# Designing a nanobody against Phosducin-like protein 3

How can a binder cover a greasy surface while accommodating the charges at its rim? This site on the phosducin domain of human Phosducin-like protein 3 spreads aromatic and aliphatic side chains across helices and strands. Beside them lie acidic and basic groups, which are costly to take out of water.

The target sequence is: EAEEEQRILQQSVVKTYEDMTLEELEDHEDEFNEEDERAIEMYRRRRLAEWKATKLKNKFGEVLEISGKDYVQEVTKAGEGLWVILHLYKQGIPLCALINQHLSGLARKFPDVKFIKAISTTCIPNYPDRNLPTIFVYLEGDIKAQFIG

The starting nanobody is: QVQLQESGGGLVQAGGSLRLSCTTSGFTFDFSVMSWFRQAPGEEREFVGAINWGDGSTDYADSVKGRFTISRDNAKNTFYLQMNSLKTEDTAVYYCAKVAVPFLVRDPDDYLYWGQGTQVTVSS

Backbone model:
Amino acid sequence: EAEEEQRILQQSVVKTYEDMTLEELEDHEDEFNEEDERAIEMYRRRRLAEWKATKLKNKFGEVLEISGKDYVQEVTKAGEGLWVILHLYKQGIPLCALINQHLSGLARKFPDVKFIKAISTTCIPNYPDRNLPTIFVYLEGDIKAQFIG
Amino acid sequence: QVQLQESGGGLVQAGGSLRLSCTTSGFTFDFSVMSWFRQAPGEEREFVGAINWGDGSTDYADSVKGRFTISRDNAKNTFYLQMNSLKTEDTAVYYCAKVAVPFLVRDPDDYLYWGQGTQVTVSS
Repeated sequence: EAEEEQRILQQSVVKTYEDMTLEELEDHEDEFNEEDERAIEMYRRRRLAEWKATKLKNKFGEVLEISGKDYVQEVTKAGEGLWVILHLYKQGIPLCALINQHLSGLARKFPDVKFIKAISTTCIPNYPDRNLPTIFVYLEGDIKAQFIG
Repeated sequence: QVQLQESGGGLVQAGGSLRLSCTTSGFTFDFSVMSWFRQAPGEEREFVGAINWGDGSTDYADSVKGRFTISRDNAKNTFYLQMNSLKTEDTAVYYCAKVAVPFLVRDPDDYLYWGQGTQVTVSS
């Protein structure tokens, strides 16, 4: 019974570490001995790496709608190493609607890619309907590909 | 990699004219914005004017409107700043800049590529 009770307490402590945020782990540092300190540091490094990977992997996941006024902030200044897929469209063009439907699925499948749609004339005044759909692919402010019409 | 090269700077008397050129290398898009900025010693970089490469529309700072004209030569991947009726306050280093957006922008922080600059000195 005493051994089982100690085992339960140790597992309770381990579960506490696993559930703690980085800030909570810092708040409890004074409670750890030297072996615990090494284990906690390895756990912190692993949890931080896992958290960073998850944040990068799950940064997006939906299609963002913008207008031309948001273009620089959302497209060309989106971030280092970040692919941006921009769909310029117009309501009432069936191929644009079909592409917008597929974009939603792609955004969920590739949450580390920023998918954006915008009504074309908010970005390019008098943009001809014959150019729609238009897709621009950006990386770090450079257009890497364009698909027009 | 996109590179920009200014040319045409120099010394000119007040009331005179000068034409600056900016040649771009690398990939050329119909919808890029090209601009001129200038910086006098001790001052912040100031917008001079911009051209939308695709539709040719232009925008100018009030201080140069009517005196400066931006034009382009798509075949040479070059755009120009024609400066007329120059004043001593036009003295500065002039920079060309480029960004791949489909609308005119004035904020230097919105531009991705910059030239090395060319000195324009307007003497009285």

Numbering runs sequentially along each chain and follows no antibody scheme. All structures and binding effects here are computed, and none is measured.

At the start, the binder's CDR1 lays Phe29 and Phe31 against the target's strands. Its CDR3 reaches from the target's helical Tyr71, Val72 and Lys77 across to Tyr138, Asp142 and Ile143. Each variant is built on the best binder so far, the working design, and compared with it.

## CDR3 across the helix and strands

What do A100D and P102L together do to target engagement? They are predicted to strengthen it greatly. Asp100 keeps alanine's backbone hydrogen bond to target Tyr138 and adds a bond to the backbone of target Ile143, despite the nearby negative charge of target Asp142. Leu102 stays on target Ile124 and trades Tyr71 and Cys123 for Phe136, while binder Phe31 gains target Gln146 and Ile148. Either mutation could be responsible, and both enter the working design.

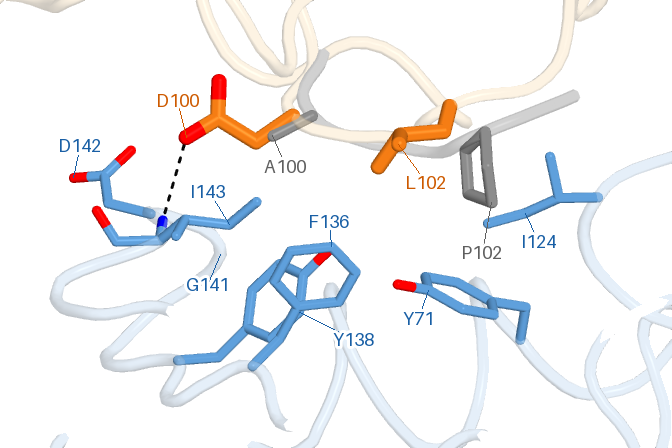
A100D and P102L are shown with old side chains in gray, new ones in orange, and target residues including Ile124, Phe136, Tyr138 and Ile143 in blue. Throughout, dashed lines are the polar contacts of just the one model drawn; the text follows the consensus of the predictions, so the two can differ.

Is V99I with D110E an upgrade? No, the prediction is a sideways move, and neither is kept. Ile99 grazes target Val72 and Thr76, where valine has no steady contact. Glu110 rests against target Val72 as aspartate does, so the added carbons seem to bury little new surface.

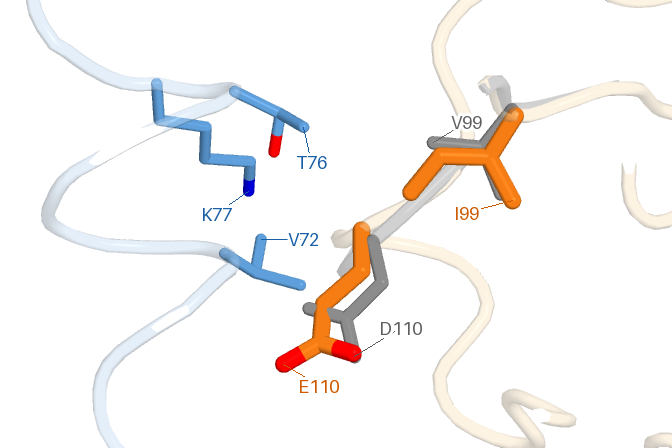
V99I and D110E appear with target Val72, Thr76 and Lys77.

Which way does affinity move with D110E alone? Downward, in the prediction, so Asp110 stays. Glutamate still meets target Val72, and binder Val99 and Leu112 pick up target Thr76, but binder Phe31 loses target Ile148. The longer acid may shift the binder's seating, a cost that V99I perhaps offsets in the previous variant.

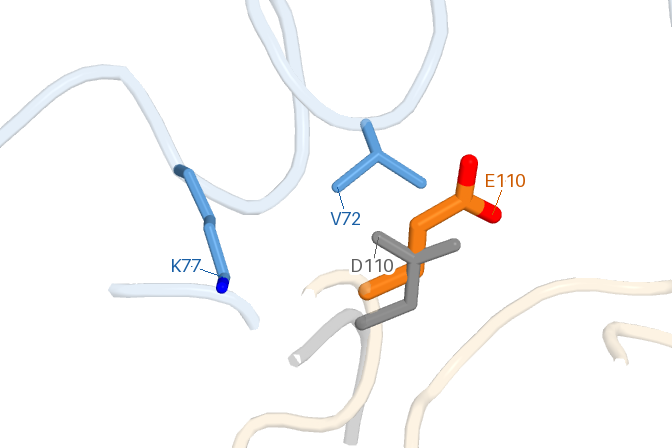
D110E is drawn beside target Val72 and Lys77.

Does a variant with L102W and F103W outperform the working design? No, it is predicted to bind far less well and is dropped. Leu102 ordinarily fits against target Ile124 and Phe136, and Phe103 against target Tyr71. The variant cannot be placed reliably on the target. Adjacent tryptophans may be too bulky here, though neither can be blamed individually.

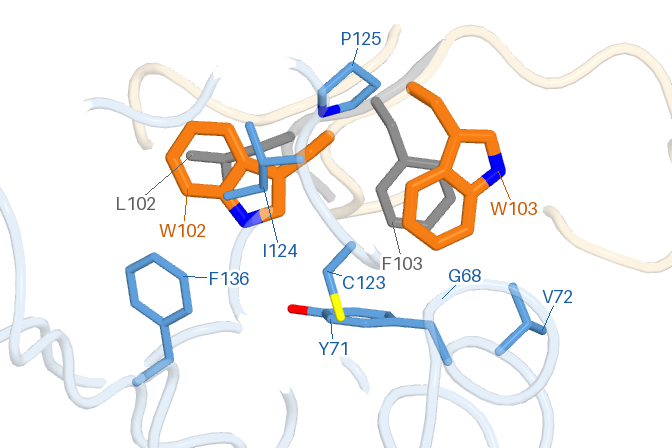
L102W and F103W are shown with target Tyr71, Ile124 and Phe136.

How does the binder fare with G54N and V101I? It is expected to outperform the working design, and both mutations are carried forward. Ile101 retains valine's contact with target Tyr71 and, with an extra carbon, also reaches Thr76. Position 54, in CDR2, makes no lasting contact before or after. Better packing at 101 is the likelier explanation, although no variant separates the pair.

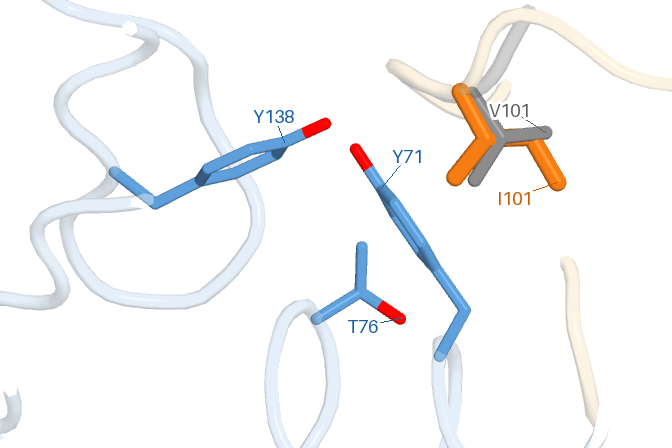
V101I appears among target Tyr71, Thr76 and Tyr138.

## The acidic turn

Would swapping in L112K improve the binder? Yes, modelled binding improves, and Lys112 joins the working design. Leucine at this CDR3 position merely leans on target Gly141. Lysine lies along target Asp142, forms a salt bridge with it and hydrogen-bonds to the backbone of Glu140, while binder Asp100 also settles against Asp142. A flexible, positive side chain plausibly suits this acidic turn better than a hydrocarbon does.

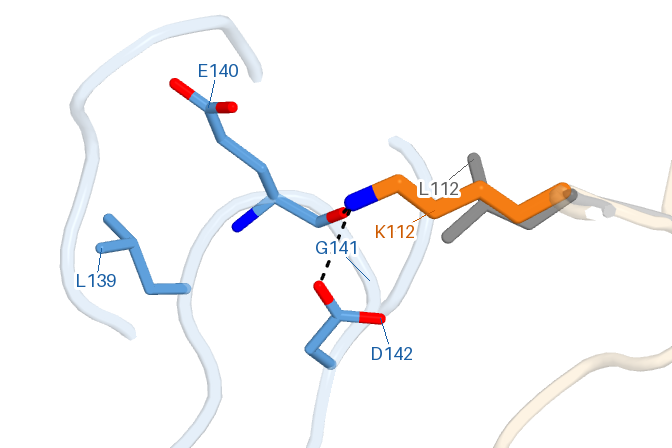
L112K is drawn with target Leu139, Glu140, Gly141 and Asp142.

What follows for engagement from D100N? Probably no change, by the computation, and Asp100 remains. Asparagine removes the like charge beside target Asp142 and preserves the hydrogen bonds to target Tyr138 and Ile143, but binder Ile101 loses target Tyr71. Either the repulsion costs little or the lost packing cancels the relief.

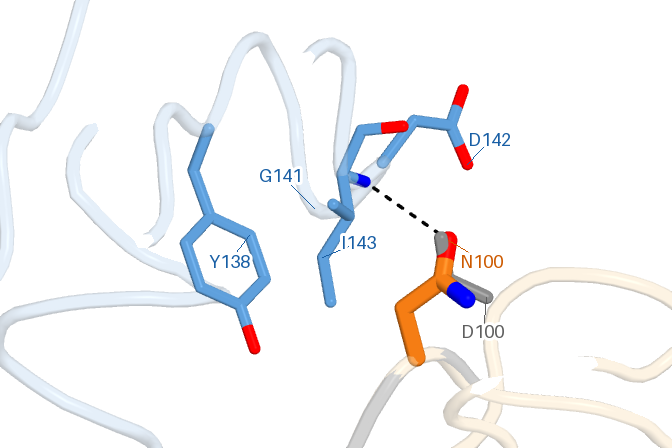
D100N is shown with target Tyr138, Asp142 and Ile143.

## The hydrophobic face and its rim

Are F31N and I101F together an upgrade? No, they are a large predicted downgrade and are discarded. In the working design, Phe31 covers target Phe136, Ile143, Gln146 and Ile148, and Ile101 meets target Tyr71 and Thr76. No dependable bound arrangement emerges for the variant. A small amide may cover the strands poorly, a ring at 101 may crowd the helix, or both.

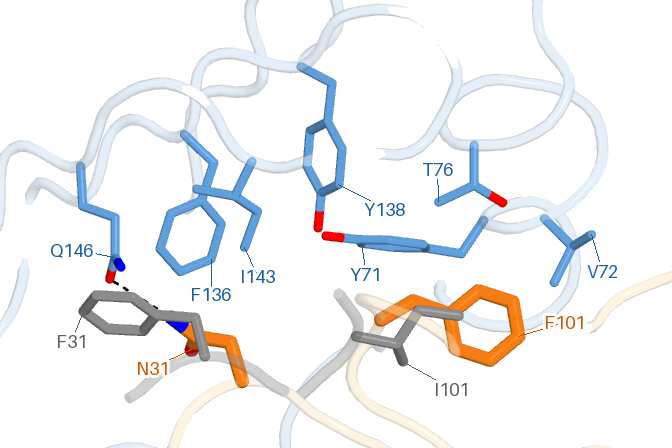
F31N and I101F appear with target Tyr71, Thr76, Phe136 and Ile143.

Where does affinity go with F103V and D109Y? Its predicted level stays about the same, and neither is adopted. Val103 keeps target Tyr71 and adds Ile124. Tyr109 lies against target Lys77 and retains the backbone hydrogen bond to it, which needs no particular side chain. Other CDR3 residues gain helix contacts, but binder Phe31 loses target Ile148, so gains and losses may balance.

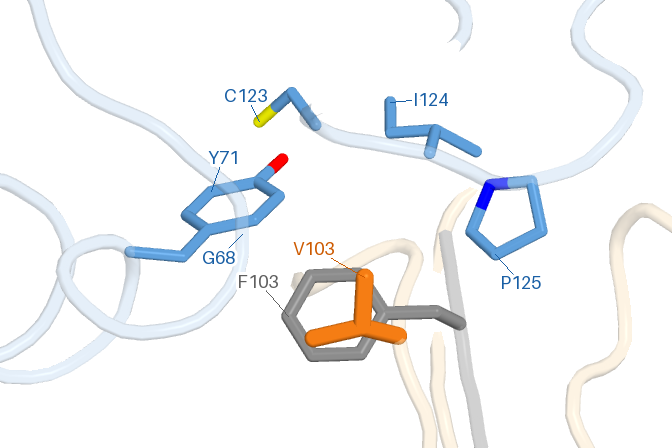
F103V is drawn near target Tyr71, Cys123 and Ile124.

Does F31V with Y113N beat the working design? No, it underperforms in the prediction and is set aside. Val31 holds target Phe136 and Ile143 but falls short of Gln146 and Ile148. Asn113 only skims target Asp142, losing tyrosine's hydrogen bond and packing, and several other CDR3 contacts loosen. Both mutations remove an aromatic ring, and either loss of reach could matter.

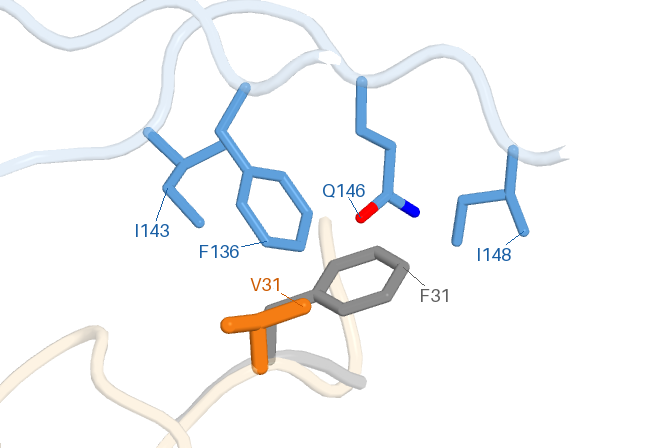
F31V is shown with target Phe136, Ile143, Gln146 and Ile148.

How do F31I and D110W compare with the working design? The pair is expected to bind far less well and is not kept. It replaces Phe31's broad ring on the target's strands and puts a bulky indole where Asp110 meets target Val72. The variant's position on the target is too uncertain for its contacts to explain the drop.

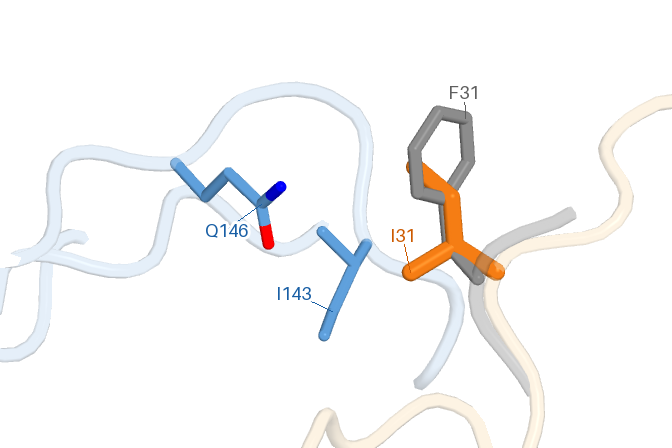
F31I appears near target Ile143 and Gln146, with the old binder laid onto the new pose.

Would switching to I101M be an improvement? No, it is a predicted setback, so Ile101 stays. Methionine keeps target Tyr71 and Thr76 and adds Val72, while binder Leu102 gains target Tyr71. These contacts do not explain the result. Possibly a flexible, unbranched chain costs more to hold still than isoleucine does.

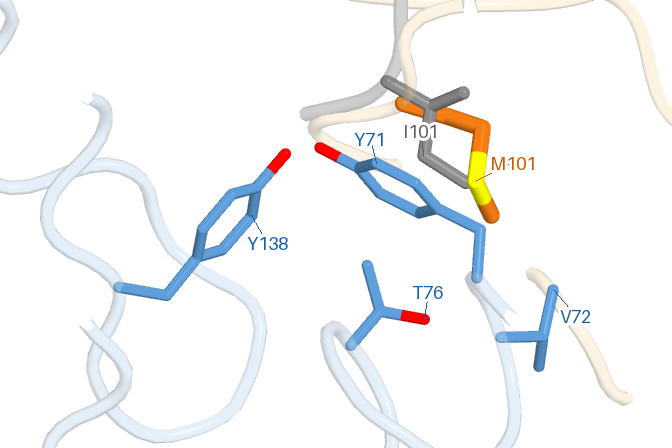
I101M is drawn among target Tyr71, Val72 and Thr76.

What does F103M do to engagement? It is predicted to weaken it slightly, and Phe103 is retained. Methionine touches target Gly68 and Cys123 as well as Tyr71. Meanwhile binder Phe31 leaves target Ile143 and gains Ile124 and Tyr127, and binder Ile101 loses target Thr76. The small cost may come from this rearrangement, since the earlier variant containing Val103 holds level without a ring.

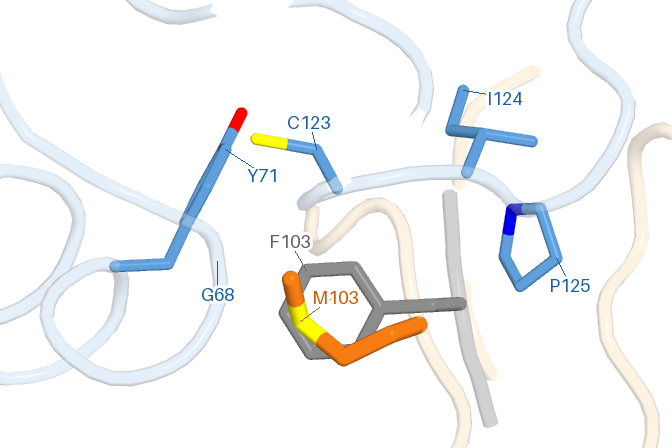
F103M is shown with target Gly68, Tyr71 and Cys123.

Is F31I paired with D109W an upgrade? No, it is a computed downgrade, and neither is kept. Ile31 preserves most of phenylalanine's contacts but misses target Ile148. Trp109 keeps the backbone bond to target Lys77 and rests against that residue, while binder Asp100 and Ile101 lose some packing. Every variant replacing Phe31 falls behind, which suggests that the ring matters, though each carries a second mutation.

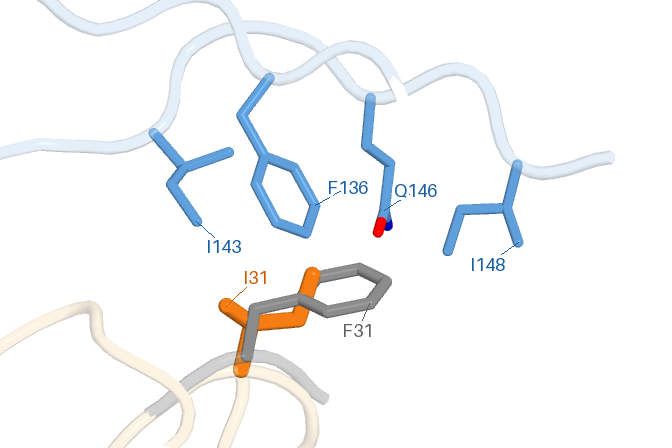
F31I appears with target Phe136, Ile143, Gln146 and Ile148.

## CDR3 along the target's hairpin

In which direction does affinity move with D100A and K112L? Downward, by prediction, so this return to the starting residues is rejected. Ala100 keeps the backbone bond to target Tyr138 but loses the one to Ile143. Leu112 falls back on target Gly141, giving up the Asp142 salt bridge and the Glu140 hydrogen bond. This agrees with the earlier gain from L112K, leaving alanine's share uncertain.

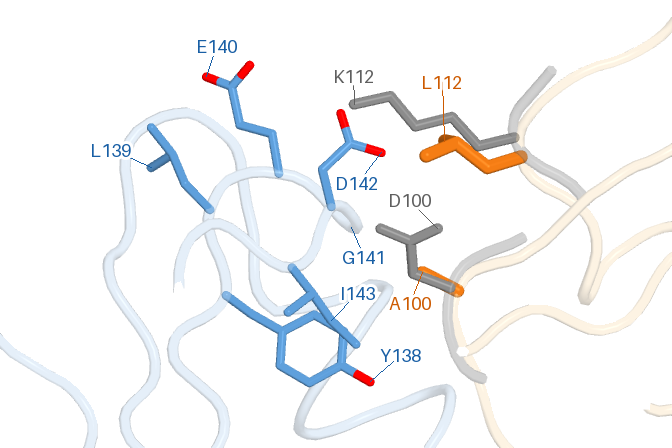
D100A and K112L are drawn along target Tyr138 through Ile143.

Does D100P with K112L outperform the working design? No, its predicted binding is far poorer, with no trustworthy placement on the target, and it is dropped. Only proline distinguishes it from the previous variant. Proline lacks a backbone NH and restricts the loop's shape, so it may disrupt the main-chain bond to target Tyr138.

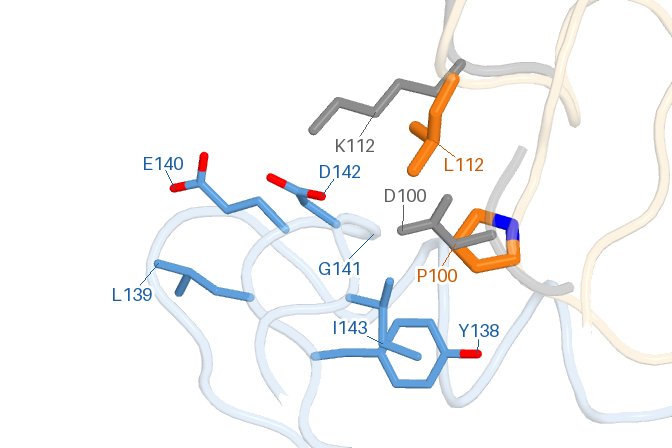
D100P and K112L are shown with target Tyr138, Glu140, Asp142 and Ile143.

How does D100S with K112L affect the binder? It is expected to underperform, and the working design stands. Like alanine, Ser100 keeps the bond to target Tyr138 but makes none to the backbone of Ile143, perhaps because it is too short. Leu112 again forfeits lysine's polar contacts, which alone could account for the decline.

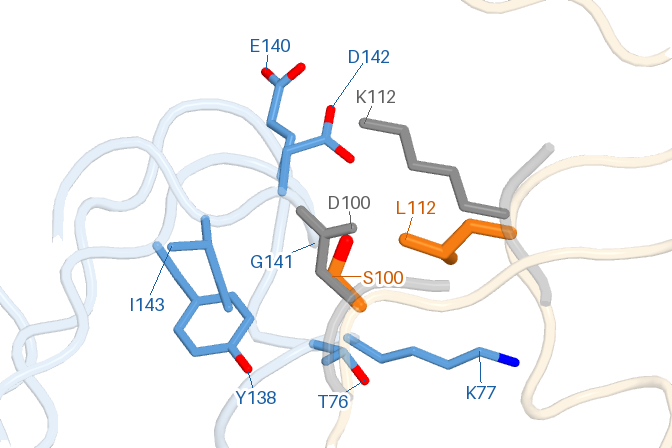
D100S and K112L appear with target Thr76, Tyr138, Asp142 and Ile143.

Would adopting L102V improve matters? No, the modelled change is a lateral one, and Leu102 stays. Valine keeps target Ile124 and Phe136 and adds Tyr71 and Cys123. Binder Asp30 gains a hydrogen bond to target Gln146, while binder Phe31 loses target Ile143. This hydrophobic patch apparently accepts either branched side chain.

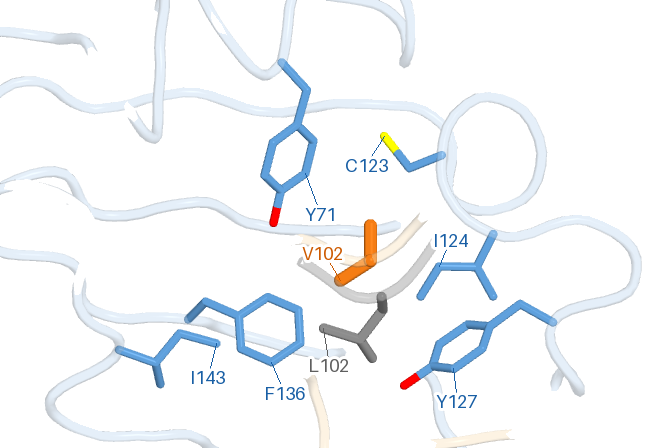
L102V is drawn among target Tyr71, Cys123, Ile124 and Phe136.

## The whole interface

The best design overall carries G54N, A100D, V101I, P102L and L112K. It is predicted to bind far better than the starting nanobody, with a confidently modelled interface.

Its sequence is: QVQLQESGGGLVQAGGSLRLSCTTSGFTFDFSVMSWFRQAPGEEREFVGAINWNDGSTDYADSVKGRFTISRDNAKNTFYLQMNSLKTEDTAVYYCAKVDILFLVRDPDDYKYWGQGTQVTVSS

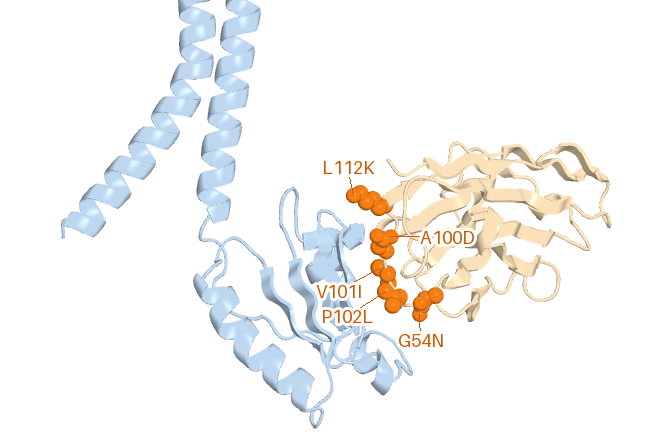
The final complex shows the target in pale blue and the binder in pale orange, with side chains that differ from the start as orange spheres.

What, then, does this target want? At the hydrophobic center, the predictions favor phenylalanine at binder position 31 over the target's strands, isoleucine at 101 against target Tyr71 and Thr76, and leucine or valine at 102 against target Ile124 and Phe136. Position 103 suits a hydrophobic partner for target Tyr71, with phenylalanine slightly ahead of methionine.

At the rim, they favor aspartate or asparagine at 100 to hydrogen-bond with the target's strands, lysine at 112 to pair with target Asp142, and keeping binder Asp110 and probably Tyr113. They disfavor proline at 100, methionine at 101 and leucine at 112. Judging only from paired mutations, they also discourage shrinking position 31 or enlarging positions 101 to 103 with bulky rings. Extra contacts alone do not reliably improve predicted binding here, so each side chain should match the shape and polarity of the patch it faces.